Student: The target is a DUF2141 domain-containing protein from Alteromonadales.

Its sequence is: MQTNTVNAQSHSTPTFTVKVTNIDKDRGGNIMVMLFSQDGFPKVHSKALSIQTHKAESSELLFSFEQTLEEIAVKVLHDENEDTKVTKNWTGIWPKDGLGFTNQQKVTLTGPPNYKNSKVSKAQYQKGLFIAVVYP

The starting minibinder is: SPLEAFQRYVRYILHRGIYRLTRADVERLRRLYRDAGGRDREARLFFRMIIQFYEDMERRRAAGEEVEEEEEDVDFFDNQ

The two are predicted to dock like this:
């Protein structure tokens, strides 16, 4: 019965990790880690390739993903109110939530990060990614 | 209130586009910030960021660097 499954490997799609650091757990809510292709990055969360969500219960959290694309970008959102959206401050455009992006990208006065500066190759993400949350 | 006047002007600057910031804009922003009293942490953050951006832009122009206006992400203002 099980003999053929010995040759079955659990590696149909390789996994990689994203370690999220600098989490302010006292804010509550969830940490969302979202993988993107260029399409929809960084604002259109429904176009994310994959989303993993964990409670913001530690200053560091480890997320696991499967992916085969040659390049991706990663967005981290500390979703304090659990609505899966970036909460904006009184400006209506500047984030109130903690955010993190691959390649240490962040929101600036010229706008959110673009894909070109945020993308990482398969070789890079297979080694594991590290993203620190930046709070405004 | 003075804080609200400052906040409205910051919003105006950001919505119009940061690369369009002029010396007159900065002078008005300094007055509004002074009137707001400087106690609000977020107001101080935006004041410092905008002033630093303007001074960097002017420094690059004075050094002969081309300050290329990057195409702004139109969704920047629509991400509600």
């Amino acid at each position: 019965m099980q003999t053929n499954t010995v040759n079955a490997q659990s590696h149909s799609t390789p996994t990689f990790t994203v370690k999220v650091t600098n989490i302010d757990k006292d804010r509550g809510g969830n940490i969302m880690v979202m993988l993107f292709s260029q399409d929809g990055f960084p604002k259109v969360h429904s176009k994310a390739l994959s989303i993993q969500t964990h409670k913001a219960e530690s200053s560091e959290l480890l997320f696991s993903f499967e992916q085969t694309l040659e390049e991706i970008a990663v967005k981290v959102l500390h979703d304090e109110n659990e609505d899966t959206k970036v909460t904006k401050n009184w400006t209506g455009i500047w984030p109130k939530d903690g955010l993190g992006f691959t390649n240490q990208q962040k929101v600036t006065l010229t706008g959110p990060p673009n894909y070109k500066n945020s993308k990482v190759s398969k070789a890079q993400y297979q080694k594991g990614l590290f993203i620190a949350v930046v709070y405004p | 209130s003075p804080l609200e006047a400052f906040q409205r002007y910051v919003r105006y600057i950001l919505h119009r586009g940061i690369y369009r910031l002029t010396r007159a804009d900065v002078e008005r922003l300094r007055r509004l910030y002074r009137d707001a009293g400087g106690r609000d942490r977020e107001a101080r953050l935006f004041f410092r960021m905008i002033i630093q951006f303007y001074e960097d832009m002017e420094r690059r122009r004075a050094a002969g660097e081309e300050v290329e206006e990057e195409e702004e992400d139109v969704d920047f203002f629509d991400n509600q």

All structures and binding effects here are computed by a model, not measured.

The first candidate carries L45M. In helix 3 of the binder, Leu45 only grazes the target's Pro136. What happens?

Tutor: It outperforms the starting design in silico and becomes the parent, the design on which further changes are made. Met45 rests against the target's Trp94, as the binder's Phe77 now does too. The longer, flexible side chain probably reaches a ring that leucine cannot.

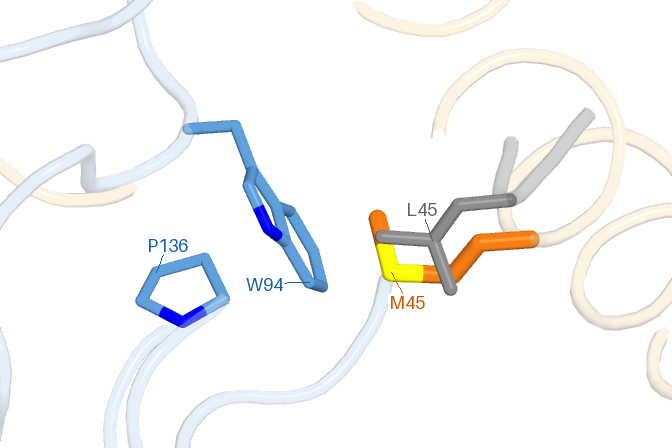
L45M near target Trp94 and Pro136, with the old side chain in gray, the new one in orange and target residues in blue. Each close-up shows one of several predicted models, with close polar atoms joined by dashes; the description keeps to bonds found in a majority of the models.

Student: Ile18, in a binder loop, lies against the target's Leu109 and Thr110. How does I18Y fare?

Tutor: It brings a large predicted loss, so Ile18 stays. Tyrosine touches both residues and even hydrogen-bonds to the Leu109 backbone, but the binder's Tyr19 loses Thr110. The bulky ring may crowd its neighbor at a cost the new bond cannot repay.

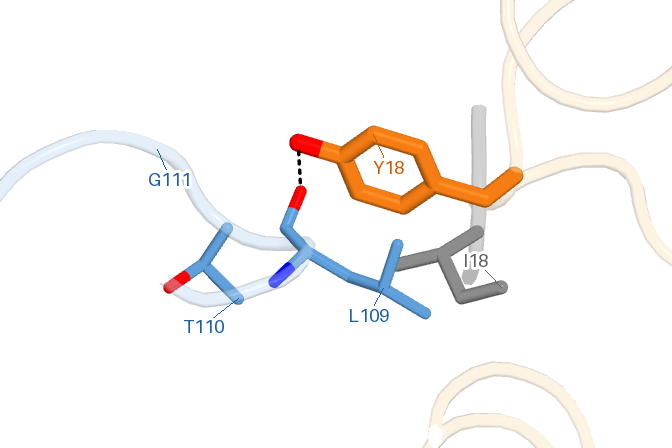
I18Y beside target Leu109, Thr110 and Gly111.

Student: What about F46W? Phe46, in helix 3, contacts the target's Trp90, Thr91 and Trp94.

Tutor: That is computed to be strongly unfavorable and is dropped. Tryptophan keeps the same partners, while the binder's Phe77 loses Trp94. The contacts explain little here, though the larger ring may fit poorly between the target's tryptophans.

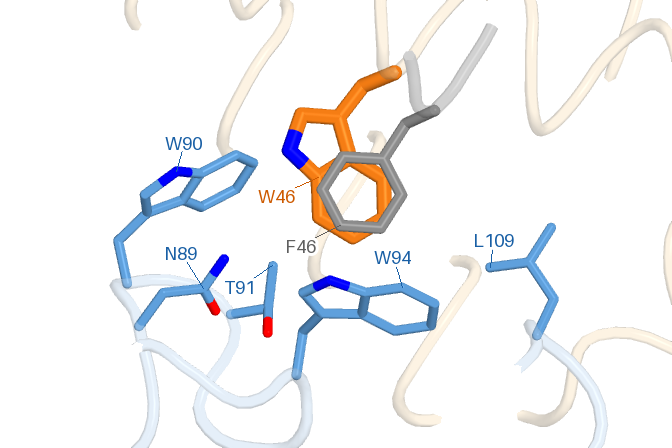
F46W among target Trp90, Thr91 and Trp94.

Student: In the binder's tail loop, Phe77 touches the target's Ile93, Trp94, Val107 and Gly111. What does F77Y do?

Tutor: It is predicted to be tolerated, without a gain, so the parent keeps phenylalanine. Tyr77 settles elsewhere, against the target's Lys85, Val86 and Lys88, which suggests that the tail has more than one comparable resting place.

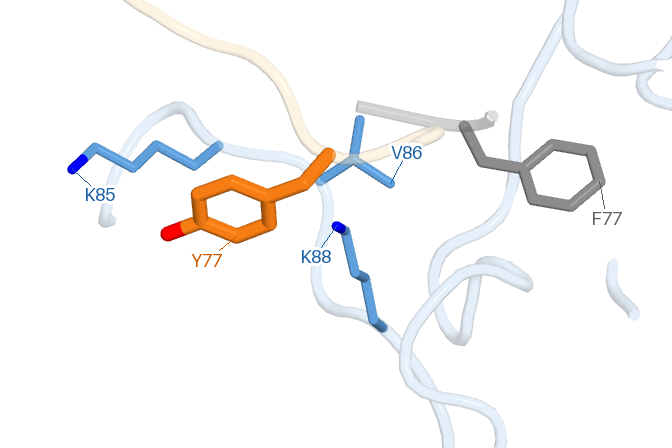
F77Y near target Lys85, Val86 and Lys88, with the old binder laid onto the new pose.

Student: A candidate combines M49W, E71N and Q80M. Met49, in helix 3, sits on the target's Trp94 and Leu109. In the tail, Glu71 brushes target Thr110, and Gln80 brushes Lys43 and His45.

Tutor: By the model it is far less likely to bind, and it is set aside. Trp49 keeps both partners, and Asn71 has no lasting contact. Met80 touches target Val86 and Pro112, and its backbone hydrogen-bonds to His45, Lys75 and Val86. The binder's His15 loses a hydrogen bond to the target's Thr91 backbone. Bulk at 49 could be responsible, but no change is isolated.

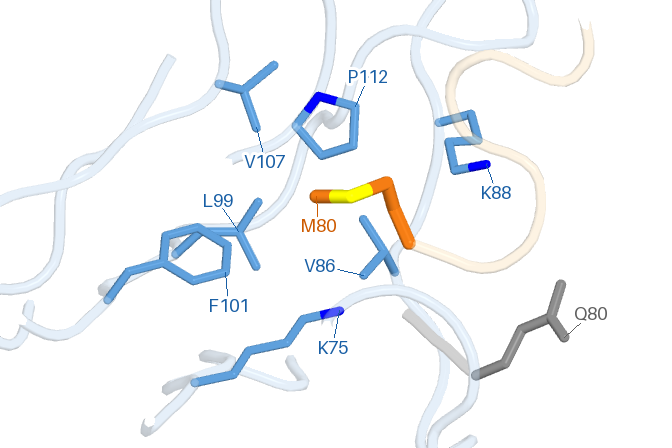
Q80M near target Lys75, Val86 and Pro112, with the old binder laid onto the new pose.

Student: And Q7Y, F46D and F76Y together? Gln7, in helix 1, touches target Trp90; Phe46 meets Trp90, Thr91 and Trp94; and the tail's Phe76 lies on target Thr110 and Gly111.

Tutor: This candidate underperforms heavily in silico and is not kept. The model cannot place it reliably, so there are no new contacts to read. Putting a charged aspartate among aromatic rings is a plausible cause, though the other changes may contribute.

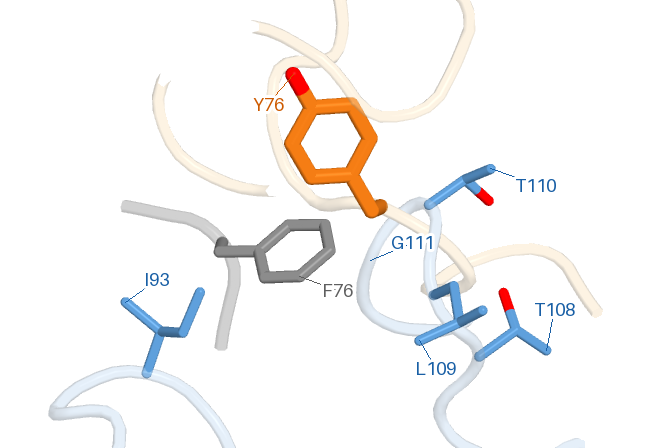
F76Y near target Ile93, Thr110 and Gly111, with the variant laid onto the earlier design's pose.

Student: What of M49L alone, where methionine contacts the target's Trp94 and Leu109?

Tutor: The change is computed to be about neutral, and Met49 stays. Leucine reaches the same residues, so either medium-sized hydrophobic side chain seems to serve.

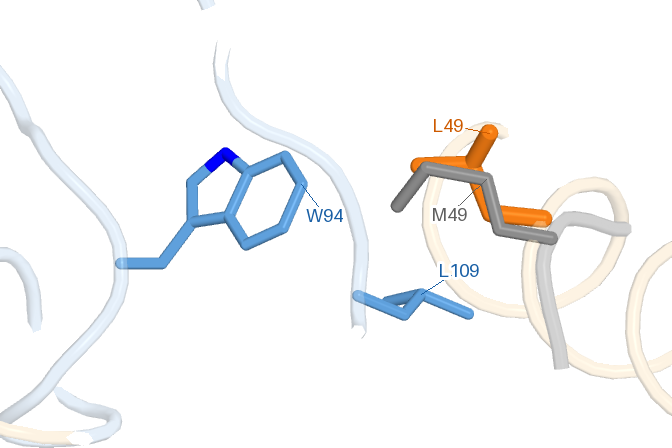
M49L beside target Trp94 and Leu109.

Student: Next come Q7K and E42D. Gln7 and helix 3's Glu42 both lean on the target's Trp90, and Glu42 hydrogen-bonds to it and to Asn89.

Tutor: The pair gives a predicted gain and joins L45M in the parent. Both new residues touch Trp90, and Asp42 keeps the bond to it but not to Asn89. The binder's Phe77 trades target Ile93 and Trp94 for Val86, Leu99 and Pro112. Lysine's long, positively charged side chain may suit the tryptophan ring, but neither change can be credited alone.

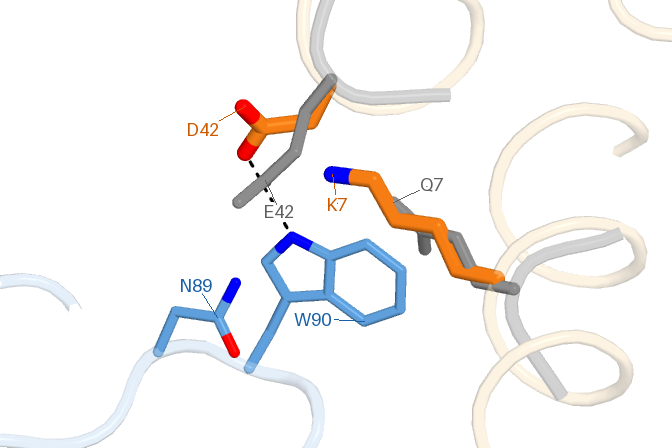
E42D and Q7K around target Asn89 and Trp90.

Student: Consider Y9H, E72V and F76Y. Tyr9, in helix 1, has no stable target contact. In the tail, Glu72 skims target Thr110, and Phe76 now sits among Ile93, Trp94, Val107, Gly111 and Pro112.

Tutor: Together they are predicted to be advantageous, and all three enter the parent. His9 still has no partner, while Val72 rests on Thr110. Tyr76 keeps the ring's contacts and adds hydrogen bonds to the target backbone at Thr108, Leu109 and Gly111. The binder's His15 also replaces Leu14 against target Ile93. The hydroxyl and the valine may both help secure the tail, though their shares are unknown.

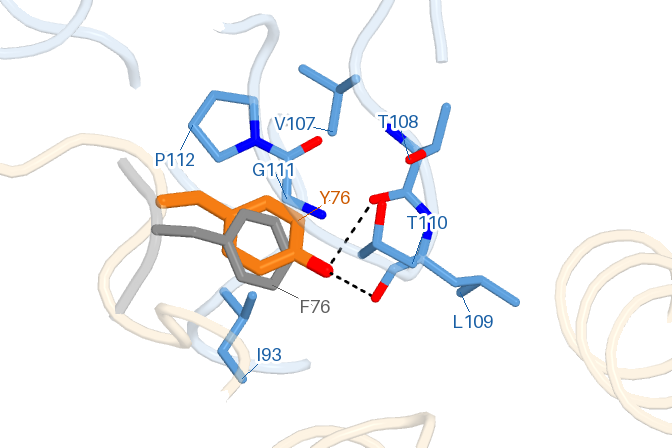
F76Y beside target Ile93 and the stretch from Val107 to Pro112.

Student: How about I18L with F77N? Ile18 touches target Leu109 and Thr110, and Phe77 now nestles among the target's Lys75, Val86, Pro95, Leu99, Val107 and Pro112.

Tutor: The predicted loss is large, and the parent stands. Leu18 holds only Leu109, and Asn77 merely brushes target Lys43 and Lys88. The binder's Tyr19 also loses Thr110, and Phe53 loses Leu109. A small amide probably cannot replace a ring on that mostly hydrophobic patch, although the altered branching at 18 may matter too.

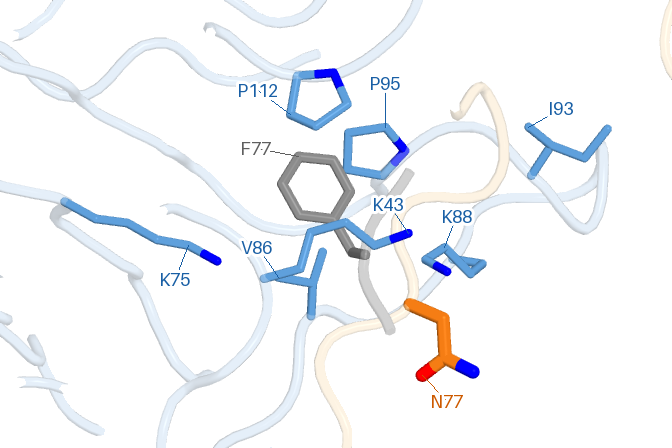
F77N with target Lys75, Val86, Lys88, Pro95 and Pro112.

Student: The tail's Val72 rests on target Thr110, and its Val74 on target Ile93. What follows from V72A and V74P?

Tutor: The candidate underperforms in silico, so both valines stay. Neither replacement holds a contact, and the binder's Tyr76 loses target Trp94 and its bond to Leu109. The valines may steady the tail so that Tyr76 sits well.

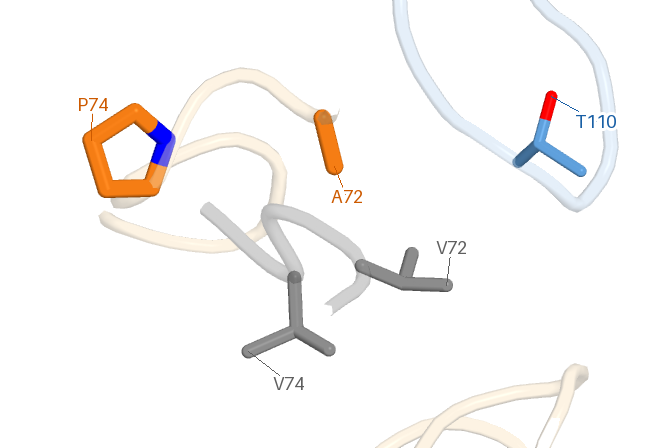
V72A and V74P near target Thr110, with the old binder laid onto the new pose.

Student: And K7D with F53W? Lys7 lies on the target's Trp90, and Phe53, in helix 3, on its Leu109 and Thr110.

Tutor: They are predicted to be very damaging and are discarded. Asp7 still touches Trp90, but Trp53 keeps only Leu109, and the binder shifts. Its Val10 and Arg11 leave Trp90, which Leu3 now meets. Either the larger ring or the reversed charge could be displacing the helices.

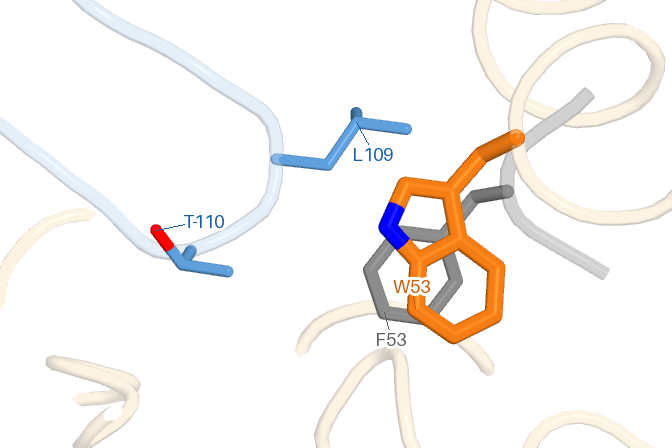
F53W beside target Leu109 and Thr110.

Student: Suppose V72A and V74P come with Y76F. The valines touch target Thr110 and Ile93, and Tyr76 has its ring contacts and its bonds to the target backbone.

Tutor: That combination is less likely to bind than the parent, by the model, and is dropped. The valines' contacts vanish, and Phe76 touches target Ile93, Thr110, Gly111 and Pro112 without hydrogen bonds. The valine changes give a predicted loss without Y76F too, so this says little about the hydroxyl's worth.

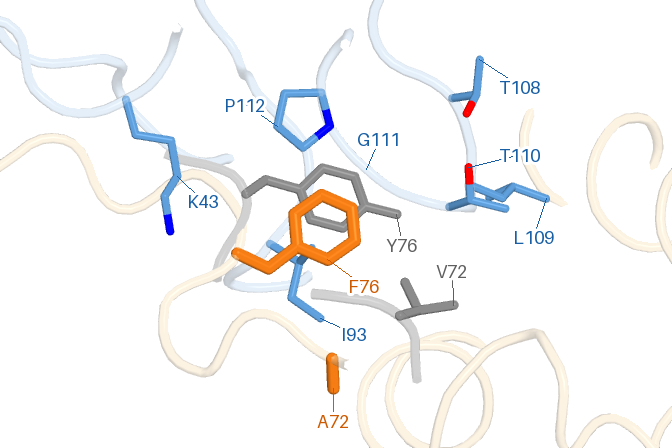
Y76F and V72A near target Ile93, Thr110, Gly111 and Pro112.

Student: Another candidate has L14I, M49Q and F77E. Leu14, in helix 1, touches target Thr91, Met49 meets Trp94 and Leu109, and Phe77 covers the patch around Val86 and Leu99.

Tutor: It is computed to be highly unfavorable, leaving the parent unchanged. Ile14 moves to target Ile93, Gln49 loses Trp94, and Glu77 only skims target Lys43 and Lys88. The binder's Phe53 also comes off Leu109 and Thr110. Making hydrophobic positions polar is the likely cost, though it cannot be assigned to one change.

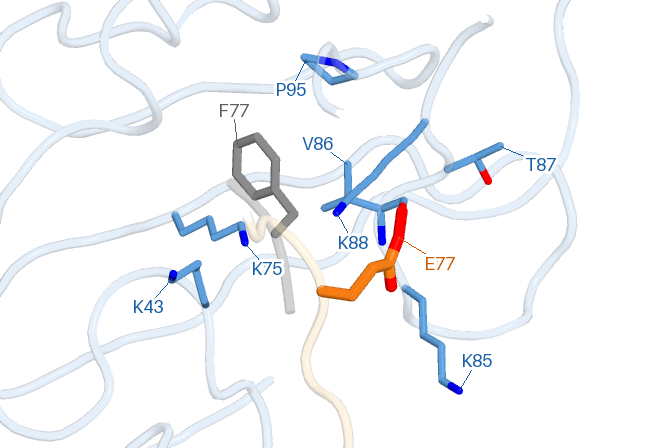
F77E with target Lys43, Lys75, Val86 and Lys88.

Student: What does V74A do by itself, given the valine's contact with target Ile93?

Tutor: It yields a predicted loss, so Val74 remains. Alanine makes no steady contact, the binder's Val72 loses target Thr110, and Tyr76 loses Trp94. Valine's bulk here appears to support its neighbors in the tail.

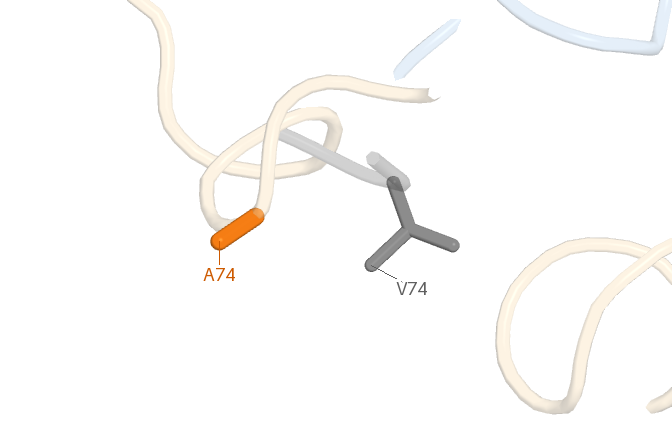
V74A, with the old binder laid onto the new pose and no target residue close enough to be drawn.

Student: Asp78, also in the tail, just grazes the target's Lys43 and Val44. How does D78L do?

Tutor: It underperforms the parent in silico and is left out. Leucine hardly reaches target Lys43 and Lys88, while the binder's Tyr76 loses Trp94, Val107 and its bond to Thr108. A residue with little contact of its own may still shape the loop.

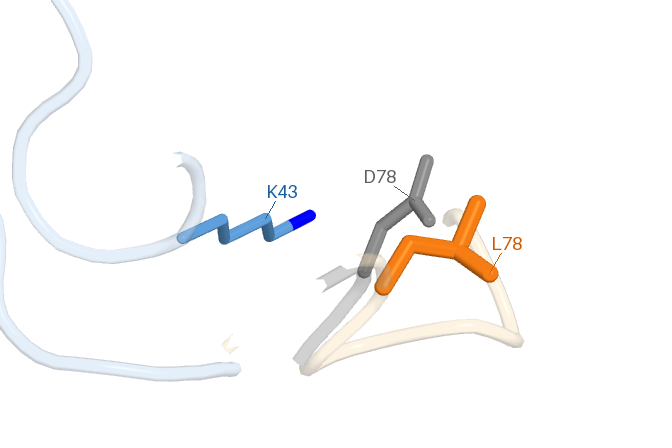
D78L near target Lys43.

Student: And Y19R, in the binder loop where tyrosine leans on target Thr110?

Tutor: The model finds it about as likely to bind, so Tyr19 is retained. Arginine only brushes Thr110, but the binder's Asp73 gains a backbone-to-backbone hydrogen bond with that residue, which may compensate.

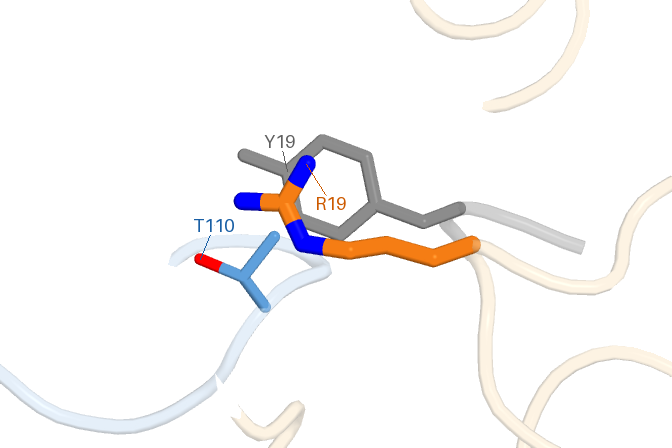
Y19R beside target Thr110.

Student: What about D42E, Y76W and N79D? Asp42 bonds to target Trp90, and Tyr76 to the backbone of Thr108, Leu109 and Gly111. The tail's Asn79 touches target His45 and Lys85 and bonds to His45 and the Val86 backbone.

Tutor: The set is predicted to be tolerated, with no advantage, and is not adopted. Glu42 adds a bond to target Asn89, and Asp79 loses contact. Trp76 gives up the hydrogen bonds but keeps the ring contacts and extends them to Leu109. Gains and losses may cancel, or those bonds may matter less than the packing.

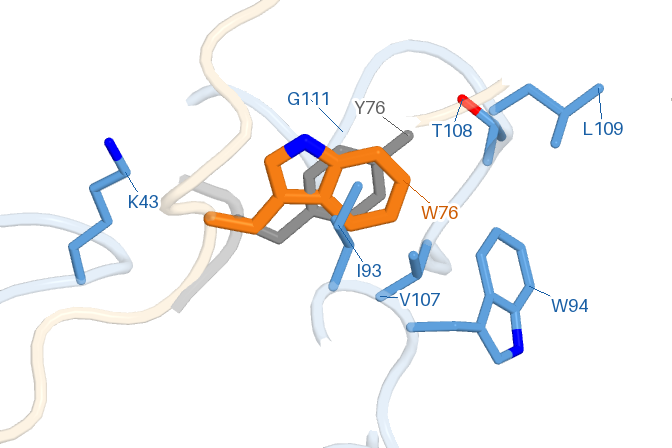
Y76W among target Ile93, Trp94, Val107 and Leu109.

Student: How does D78Y fare, replacing the aspartate that lightly touches target Lys43 and Val44?

Tutor: It is computed to be unfavorable, and Asp78 stays. Tyrosine only skims target Gly92 and Ile93, and the binder's Tyr76 loses Val107 and its bond to Thr108. As with leucine, a larger, uncharged residue seems to unsettle the tail.

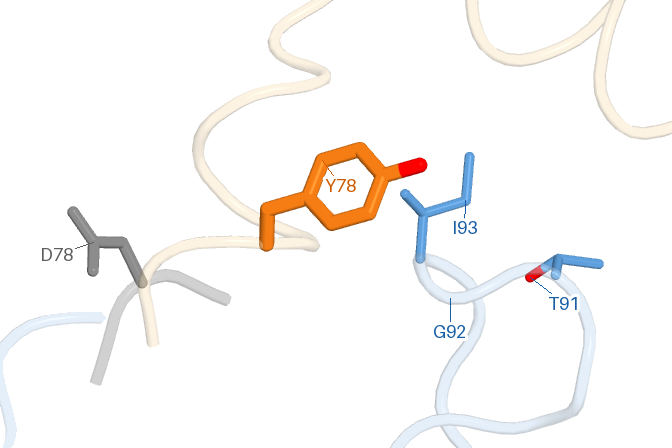
D78Y near target Thr91, Gly92 and Ile93, with the old binder laid onto the new pose.

Student: Which design ranks highest overall?

Tutor: The parent carrying Q7K, Y9H, E42D, L45M, E72V and F76Y. By the model it is far more likely to bind than the starting design, and its interface is confidently predicted.

Its sequence is: SPLEAFKRHVRYILHRGIYRLTRADVERLRRLYRDAGGRDRDARMFFRMIIQFYEDMERRRAAGEEVEEEEVDVDYFDNQ

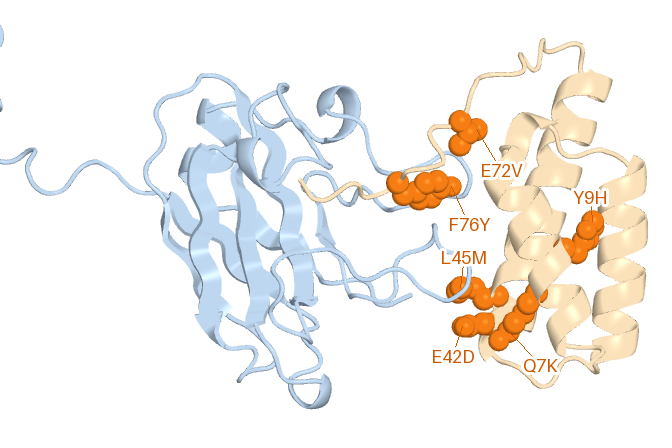
The whole final complex, with the target in pale blue, the binder in pale orange and side chains that differ from the start as orange spheres.

Student: So what does this target want from a binder?

Tutor: The predictions favor closely fitted, mostly hydrophobic cover for its loops. Around the target's Trp90 and Trp94, that means Phe46, Met45, and methionine or leucine at binder position 49, with Lys7 and Asp42 favored as a pair. Against the target's Leu109 and Thr110, they favor Ile18 and Phe53, while position 19 accepts tyrosine or arginine.

In the binder's tail, they favor valines at 72 and 74, with the clearer evidence at 74, aromatic rings at 76 and 77, and aspartate at 78. Tyrosine at 76 can also bond to the target backbone, though its separate benefit is unproven.

The predictions argue against tyrosine at 18, tryptophan at 46, alanine at 74 and bulky uncharged residues at 78. Less certainly, because these come in combinations, they disfavor tryptophan at 49 or 53, aspartate at 7, and acidic or amide side chains at 46, 49 and 77.